# Nanobody recognition of ribosome-binding factor A

The target was ribosome-binding factor A from the Parcubacteria group.

Target sequence: MRKLGNEPLKINDSPANRRLPKLESLLRSEVGSAMERELELPGGALLTITSVKVLPDLSQTRIGVSILPTEKQDQVFKILISATANLQRIVNRRLKLYRVPRLSFYFDDSLEKADKIDRLLDNLSTK

Starting nanobody binder, numbered sequentially along the chain: QVQLVESGGGLVQPGRSLRLSCAASGYNIRYAILAWYRQAPGKQRELVASIDPGGSTEYADSVKGRFTISRDNGKNTVYLQMNSLKPEDTAVYYCNVWFLDYWGQGTQVTVSS

Backbone model:
């Protein structure tokens, strides 16, 4: 049970559970745009948002990302982490909300796993 | 397969300190959001502290200023330093990696005089 005394939700007065998917969709779009404009990725690198979840108390937005190719994962993730404060500032300005949840990025290896499975399936095919 | 092993719990007197550890294997915590939760008898599991890959932390109001979450990426381990312990902190403590629905067995912390 969430403790009493957490700050109230800032988007609207509706119950948080019914409005979180809308806020998550908005943040996914705005963070994605900010990443495209602000991040300078090494050539050939792909950075993809795989999940956006806002905590019910609006303290954090947890954003999963996947990075390919594998050898660039650490470099790209470091770029993302170093840029987090700037991305936060941009999203705050564009959304003009009283309080935008803090952005927290984590790595999700789902694209790497899917790509590996596709390669294994291709290798099983005969020509 | 991801494994999380909590340790460091025990029975202590009020005002004392404990340091909990959670050793992870099968996943590199450098990229993870990590958390400590606790569950007291008859209560729901609650978030105590979290730390993201950038080093940003969050704390439940009831522990803010007394507990510190930290990580050692080289040891693939997350810690919870618990100072000024109170009887209300008595619970089983669990660590968790965000997006994985995996919970270890937890470690019991009991604070009583």
């Amino acid at each position: 049970m969430r403790k009493l005394g957490n700050e109230p939700l800032k988007i609207n007065d509706s119950p948080a559970n019914r409005r979180l998917p809308k806020l998550e969709s908005l943040l996914r779009s705005e963070v994605g745009s900010a990443m495209e404009r602000e991040l300078e990725l090494p050539g050939g690198a792909l950075l993809t948002i795989t999940s956006v979840k806002v905590l019910p108390d609006l303290s954090q937005t947890r954003i999963g990302v996947s990075i390919l190719p594998t050898e660039k994962q650490d470099q790209v993730f470091k770029i993302l982490i170093s840029a987090t404060a700037n991305l936060q500032r941009i999203v705050n300005r564009r959304l003009k909300l009283y309080r935008v949840p803090r952005l927290s990025f984590y790595f999700d290896d789902s694209l790497e796993k899917a790509d590996k499975i596709d390669r294994l399936l291709d290798n099983l095919s005969t020509k | 397969q991801v494994q999380l092993v909590e340790s460091g719990g025990g029975l202590v007197q009020p005002g004392r300190s404990l340091r909990l550890s959670c050793a992870a294997s099968g996943y590199n915590i450098r990229y993870a959001i990590l958390a400590w939760y606790r569950q007291a008898p008859g209560k729901q599991r609650e978030l105590v502290a979290s730390i993201d890959p950038g080093g940003s932390t969050e704390y439940a109001d009831s522990v803010k200023g007394r507990f510190t979450i930290s990580r050692d990426n080289g040891k693939n381990t997350v810690y919870l330093q618990m100072n000024s312990l109170k009887p209300e902190d008595t619970a089983v403590y669990y660590c968790n990696v965000w997006f994985l629905d995996y919970w270890g067995q937890g470690t019991q912390v009991t604070v009583s005089s």

All structures and binding effects here were computed rather than measured, and may be mistaken.

## p.Asp52Glu

The p.Asp52Glu mutant lost much of the starting binder's predicted affinity. In CDR2, Asp52 had formed a salt bridge with target Arg102, and had hydrogen-bonded to and packed against target Ser104. With glutamate, no reliable binding mode emerged. Since the charge was unchanged, the extra methylene may have put the carboxylate out of register with its partners.

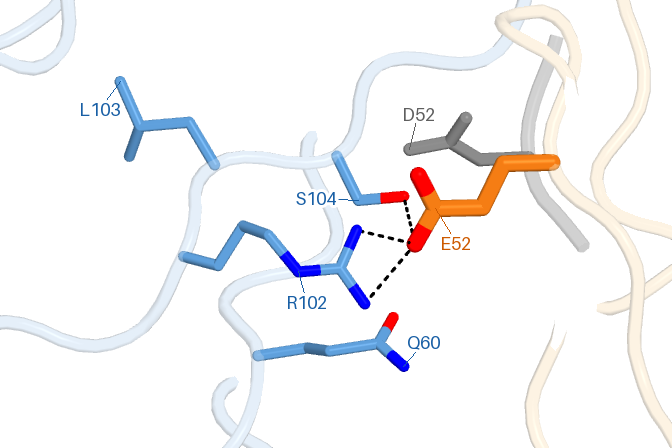
The p.Asp52Glu site near target Arg102 and Ser104, with the old side chain gray, the new one orange and target residues blue. Throughout, dashed lines are the polar contacts of just the one model drawn; a bond that most other predictions lack is treated as absent in the text.

## p.Asp52Trp

The replacement p.Asp52Trp likely made the binder far looser than the running best, still the starting design. The model could not place this mutant with confidence. A bulky, neutral indole presumably could not reproduce aspartate's compact polar contacts with target Arg102 and Ser104.

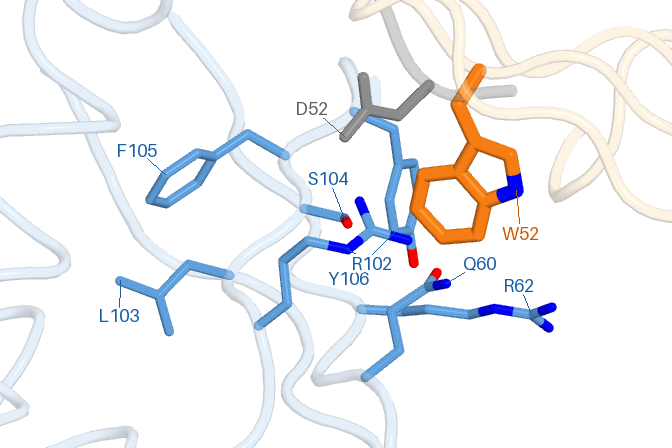
The p.Asp52Trp site beside target Arg102, Ser104 and Tyr106.

## p.Pro53Met

Incorporating p.Pro53Met sharply reduced predicted affinity. Pro53 in CDR2 had rested against Phe77 on a target helix and Phe105 on a target strand. Methionine kept both contacts and reached target Ile81, but the binder shifted. Proline's restraint on the loop may have mattered more than added hydrophobic contact.

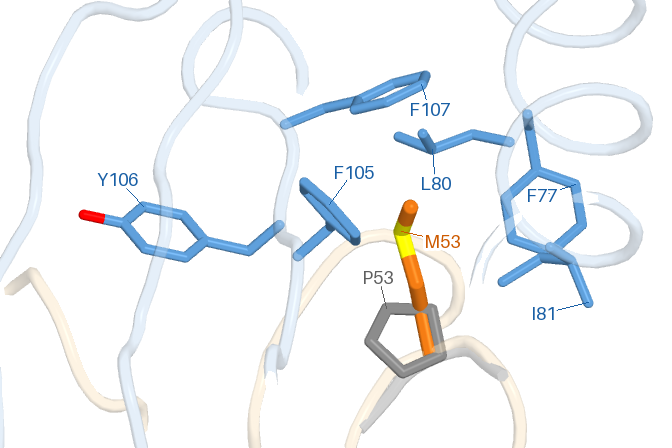
The p.Pro53Met site with target Phe77, Ile81 and Phe105, the old binder superimposed on the new pose.

## p.Ile33Leu

The p.Ile33Leu mutant suffered a large loss of predicted affinity. Ile33 in CDR1 had lain across the target's strand residues Arg62, Ser104 and Tyr106. Leucine lost the Ser104 contact, and the binder moved. Because the two residues are isomers, the position of the branch seemed to matter more than hydrophobicity alone.

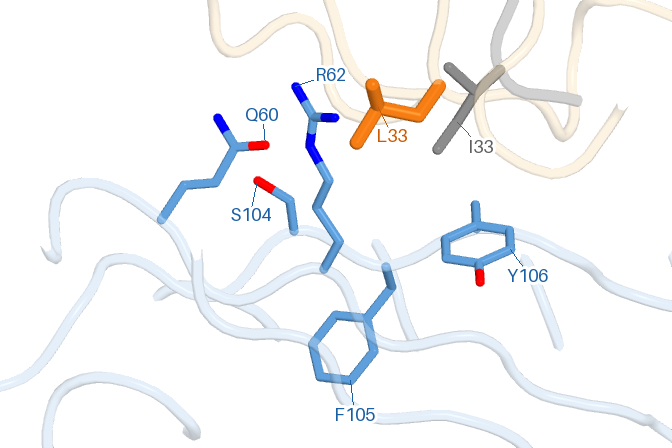
The p.Ile33Leu site facing target Arg62, Ser104 and Tyr106.

## p.Tyr27Phe, p.Tyr31Asn, p.Asp52Gly and p.Phe99Tyr

Together, p.Tyr27Phe, p.Tyr31Asn, p.Asp52Gly and p.Phe99Tyr likely made a much looser binder, with no dependable pose. Gone were the Tyr27 hydroxyl that had bonded to the backbone of target Phe107, and the Asp52 carboxylate. So was the Tyr31 side chain, which had hydrogen-bonded to target Asp74 and packed against target Phe77 and Phe107. The ring at binder position 99, previously against target Tyr106, gained a hydroxyl. No single replacement could be blamed.

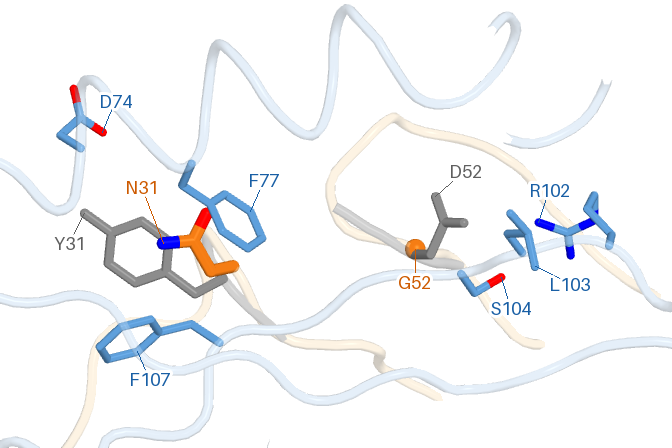
The p.Tyr31Asn and p.Asp52Gly sites near target Asp74, Phe77 and Arg102, the mutant superimposed on the earlier pose.

## p.Gly54Trp

Introducing p.Gly54Trp cut predicted affinity severely. Gly54 in CDR2 had only grazed Ile81 on the target helix, and with tryptophan the model found no convincing complex. The large, rigid indole may have crowded the helix or distorted the loop.

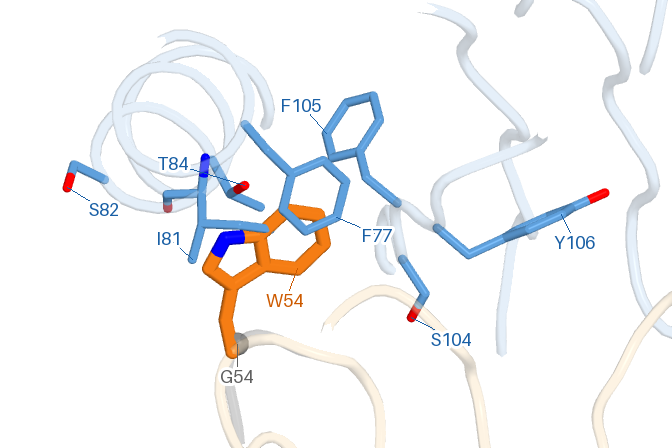
The p.Gly54Trp site near target Ile81 and Thr84, the mutant superimposed on the earlier pose.

## p.Ile33Val, p.Asp52Tyr, p.Gly54Asn and p.Phe99Ile

The mutant combining p.Ile33Val, p.Asp52Tyr, p.Gly54Asn and p.Phe99Ile lost a great deal of predicted affinity and could not be reliably positioned. It shortened the side chain lying on target Arg62, Ser104 and Tyr106, put a polar group near target Ile81, and removed a ring from target Tyr106. Given the earlier single replacements, losing binder Asp52 was a plausible but unproven cause.

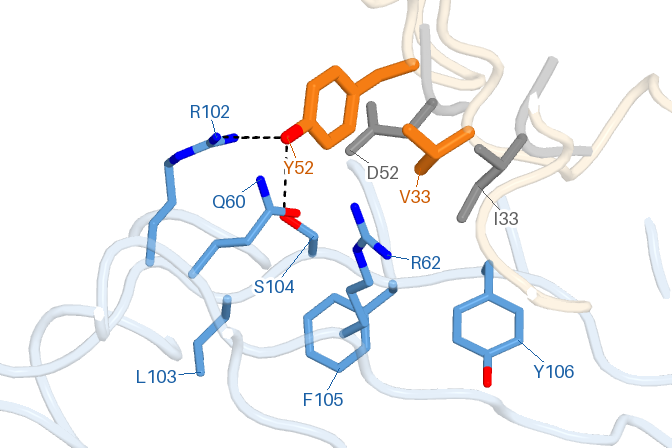
The p.Asp52Tyr and p.Ile33Val sites with target Arg62, Arg102, Ser104 and Tyr106.

## p.Ala32Gln

The replacement p.Ala32Gln likely made the binder tighter, and this mutant became the running best. Ala32 in CDR1 had scarcely reached target Tyr106, whereas glutamine hydrogen-bonded to the backbone of target Phe107. The binder shifted, and its Tyr27 gave up its own bond to that backbone. The gain suggested that glutamine's amide was the better-placed partner for the exposed strand.

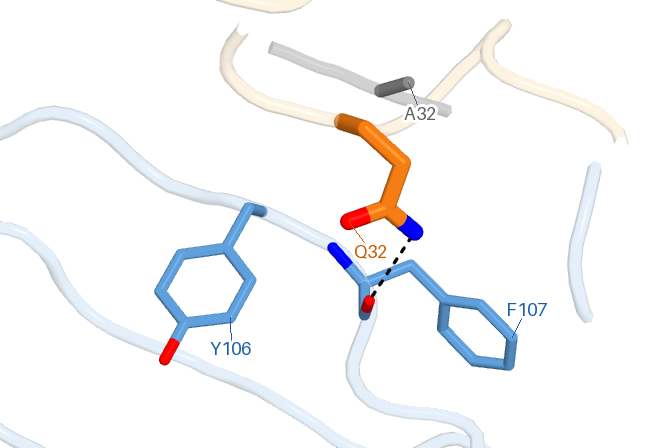
The p.Ala32Gln site beside target Tyr106 and Phe107.

## p.Phe99Asn

Adding p.Phe99Asn boosted predicted affinity, and it was carried forward with Gln32. Phe99 in CDR3 had packed against target Tyr106 and Asp108, while asparagine merely brushed Tyr106. The contacts did not explain the gain, although a small polar residue might have suited the acidic surroundings better.

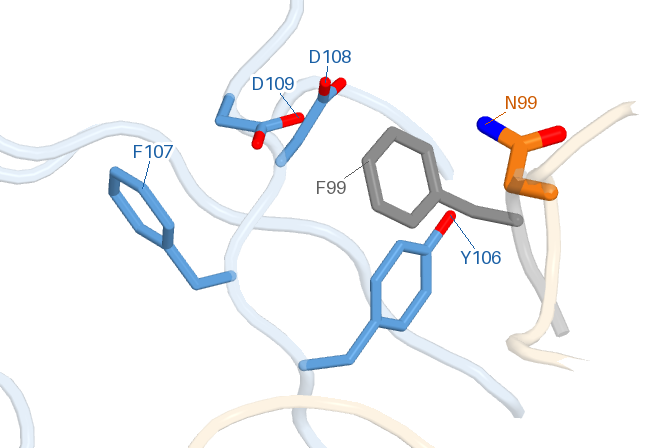
The p.Phe99Asn site near target Tyr106, Asp108 and Asp109.

## p.Pro53Val

The p.Pro53Val mutant lost predicted affinity relative to the running best. Valine kept proline's contact with target Phe77 but exchanged target Phe105 for Ile81. As the binder shifted, its Asp52 regained a salt bridge to target Arg102, while its Ser50 lost a hydrogen bond to target Gln60 and its Glu58 stopped packing on Arg102. As with methionine, hydrophobicity apparently could not substitute for proline's shape.

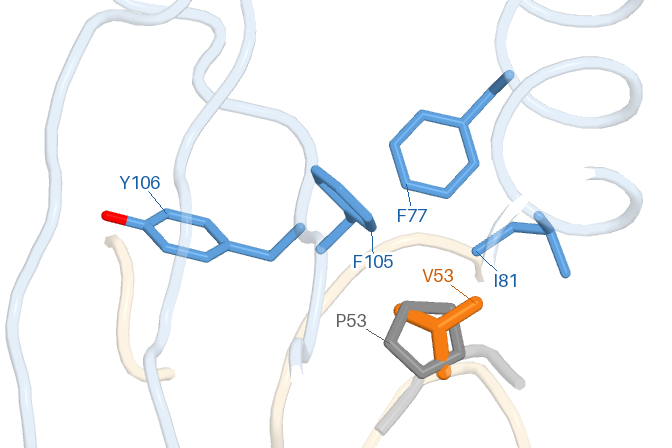
The p.Pro53Val site facing target Phe77, Ile81 and Phe105.

## p.Arg30Lys

The replacement p.Arg30Lys likely left the binder neither tighter nor looser, and was not retained. Arg30 in CDR1 had formed a salt bridge with target Asp74 in the starting design, but had no persistent contact in the running best. Lysine only skimmed Asp74, so the exchange of positive residues probably had little to disturb.

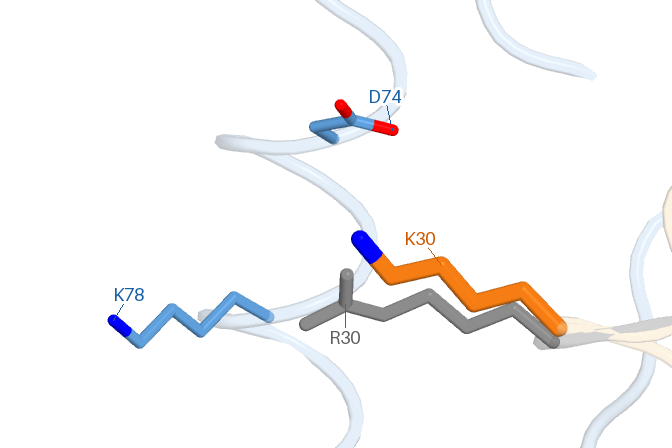
The p.Arg30Lys site near target Asp74 and Lys78.

## p.Ser50Gln

Incorporating p.Ser50Gln reduced predicted affinity. Both serine and glutamine at this CDR2 position hydrogen-bonded to target Gln60 and Arg62. With glutamine, however, the binder moved and its Glu58 no longer packed against Gln60. The longer side chain seemed to make the same bonds at the expense of the surrounding fit.

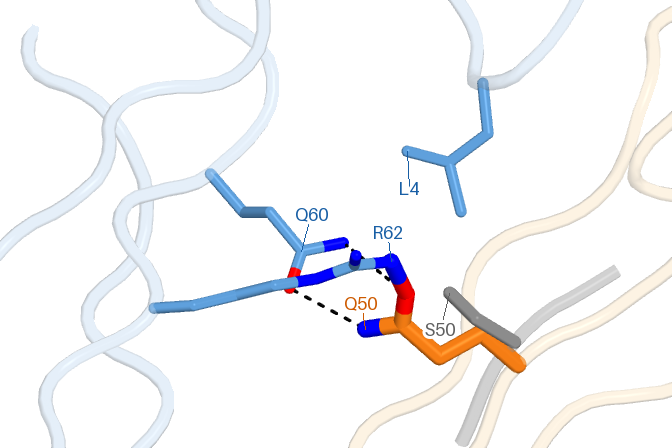
The p.Ser50Gln site with target Gln60 and Arg62.

## p.Trp98Phe

The p.Trp98Phe mutant roughly kept its predicted affinity, and the running best stood. Trp98 in CDR3 had packed against target Lys53, Arg62 and Tyr106 and hydrogen-bonded to Tyr106. Phenylalanine retained only the packing on Arg62 and Tyr106, and binder Ser50 and Glu58 lost their contacts with target Gln60. An aromatic face against Arg62 and Tyr106 appeared sufficient.

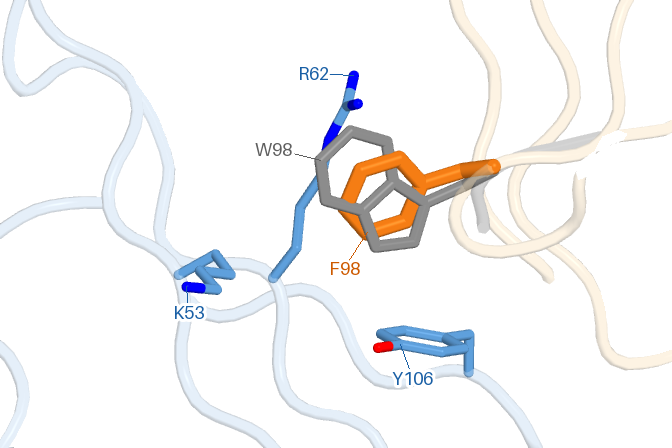
The p.Trp98Phe site with target Lys53, Arg62 and Tyr106.

## p.Arg30Thr, p.Ile33Asp, p.Thr57Asn and p.Glu58Gln

The set p.Arg30Thr, p.Ile33Asp, p.Thr57Asn and p.Glu58Gln likely made the binder far looser, leaving its placement unresolved. Arg30 had made no lasting contact, but Thr57 had bonded through its backbone to target Arg102, and Glu58 had formed a salt bridge with that arginine. Putting a carboxylate where Ile33 had packed on the target strands was probably costly, though this was not tested alone.

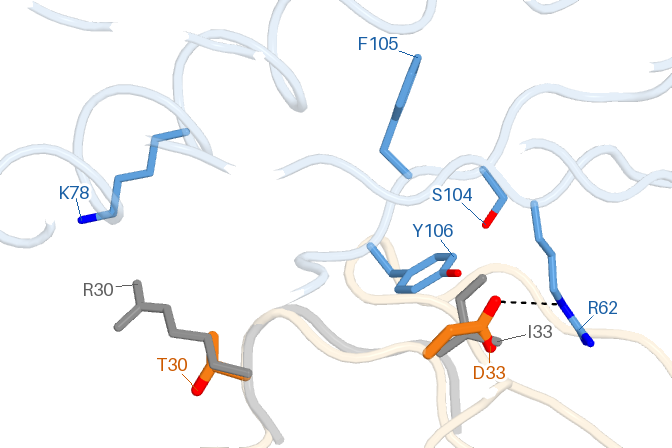
The p.Ile33Asp and p.Arg30Thr sites with target Arg62, Lys78, Ser104 and Tyr106.

## p.Arg30Met, p.Tyr31Phe, p.Asp52Ile and p.Glu58Phe

Incorporating p.Arg30Met, p.Tyr31Phe, p.Asp52Ile and p.Glu58Phe greatly reduced predicted affinity and shifted the binder. Met30, like arginine, made no stable contact. Phe31 kept the backbone pairing with target Phe107 and reached target Lys78 and Ile81, but lacked tyrosine's hydrogen bond to target Asp74. Ile52 packed on target Ser104 without bonding to it, and Phe58 forfeited the salt bridge to target Arg102. Binder Ser50 also lost its bond to target Gln60. The added nonpolar surface apparently could not offset these combined polar losses.

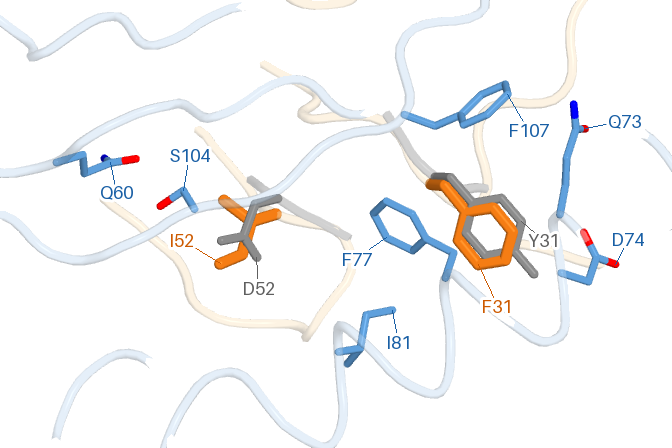
The p.Tyr31Phe and p.Asp52Ile sites with target Asp74, Phe77, Ser104 and Phe107.

## p.Gly54Leu, p.Ser56Asn, p.Glu58Tyr and p.Leu100Thr

The mutant carrying p.Gly54Leu, p.Ser56Asn, p.Glu58Tyr and p.Leu100Thr gained predicted affinity and became the running best. Leu54 packed against Ile81 and Thr84 on the target helix, perhaps fitting where the larger tryptophan had not. Asn56 packed on target Arg102, which serine had hardly reached. Tyr58 gave up glutamate's salt bridge to Arg102 and lay against target Leu55. Thr100 lost leucine's faint contact with target Lys113.

The binder settled into a new position, with new hydrogen bonds from its Thr57 backbone to target Gln60, its Asn99 to target Tyr106 and its Tyr102 to target Lys113. Binder Ser50 lost its bond to Gln60, and binder Asp52 stopped packing on target Ser104 while still bonding to it. The credit belonged to the replacements as a group.

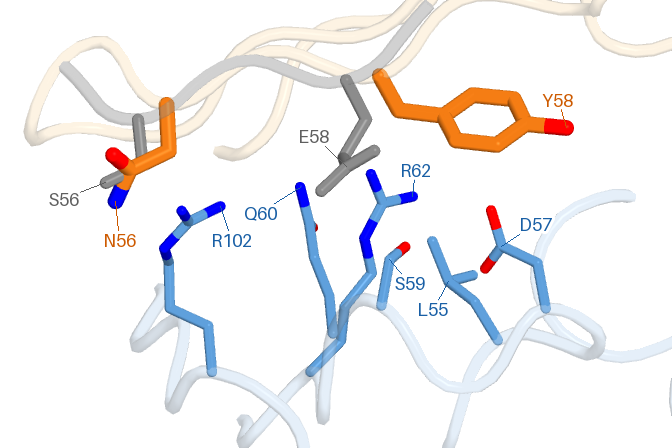
The p.Glu58Tyr and p.Ser56Asn sites with target Leu55, Gln60 and Arg102.

## The best design and the target's preferences

The best design combined p.Ala32Gln, p.Gly54Leu, p.Ser56Asn, p.Glu58Tyr, p.Phe99Asn and p.Leu100Thr. It was predicted to bind far more tightly than the starting nanobody, through a confidently modelled interface.

Final sequence: QVQLVESGGGLVQPGRSLRLSCAASGYNIRYQILAWYRQAPGKQRELVASIDPLGNTYYADSVKGRFTISRDNGKNTVYLQMNSLKPEDTAVYYCNVWNTDYWGQGTQVTVSS

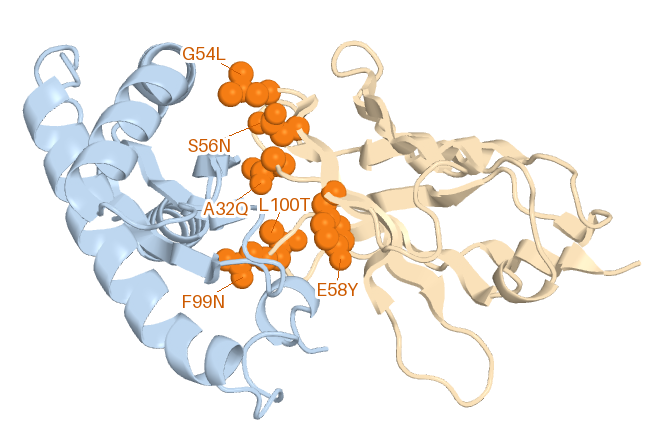
The whole final complex, with the target pale blue, the binder pale orange and side chains that differ from the start as orange spheres.

Along the target's strands, the predictions favored precisely sized side chains. Binder Gln32 and the backbone of Tyr31 engaged the backbone of target Phe107. Isoleucine at binder position 33 and an aromatic ring at 98 covered target Arg62 and Tyr106, with asparagine preferred to phenylalanine at 99. The short polar residues Ser50 and Asp52 of the binder bonded to target Arg62 and Ser104, respectively.

On the target helix, the predictions favored binder Tyr31 against Asp74 and Phe77, and binder Pro53 against Phe77. Binder Leu54 against Ile81 and Thr84, like Asn56 and Tyr58 nearby, was supported only in combination. Salt bridges to target Asp74 and Arg102 appeared dispensable, as the best design had neither.

The predictions argued against replacing binder Ile33, Asp52 or Pro53, lengthening Ser50 to glutamine, or placing tryptophan at position 54. Even conservative replacements could be costly, and extra hydrophobic contact did not by itself improve predicted binding.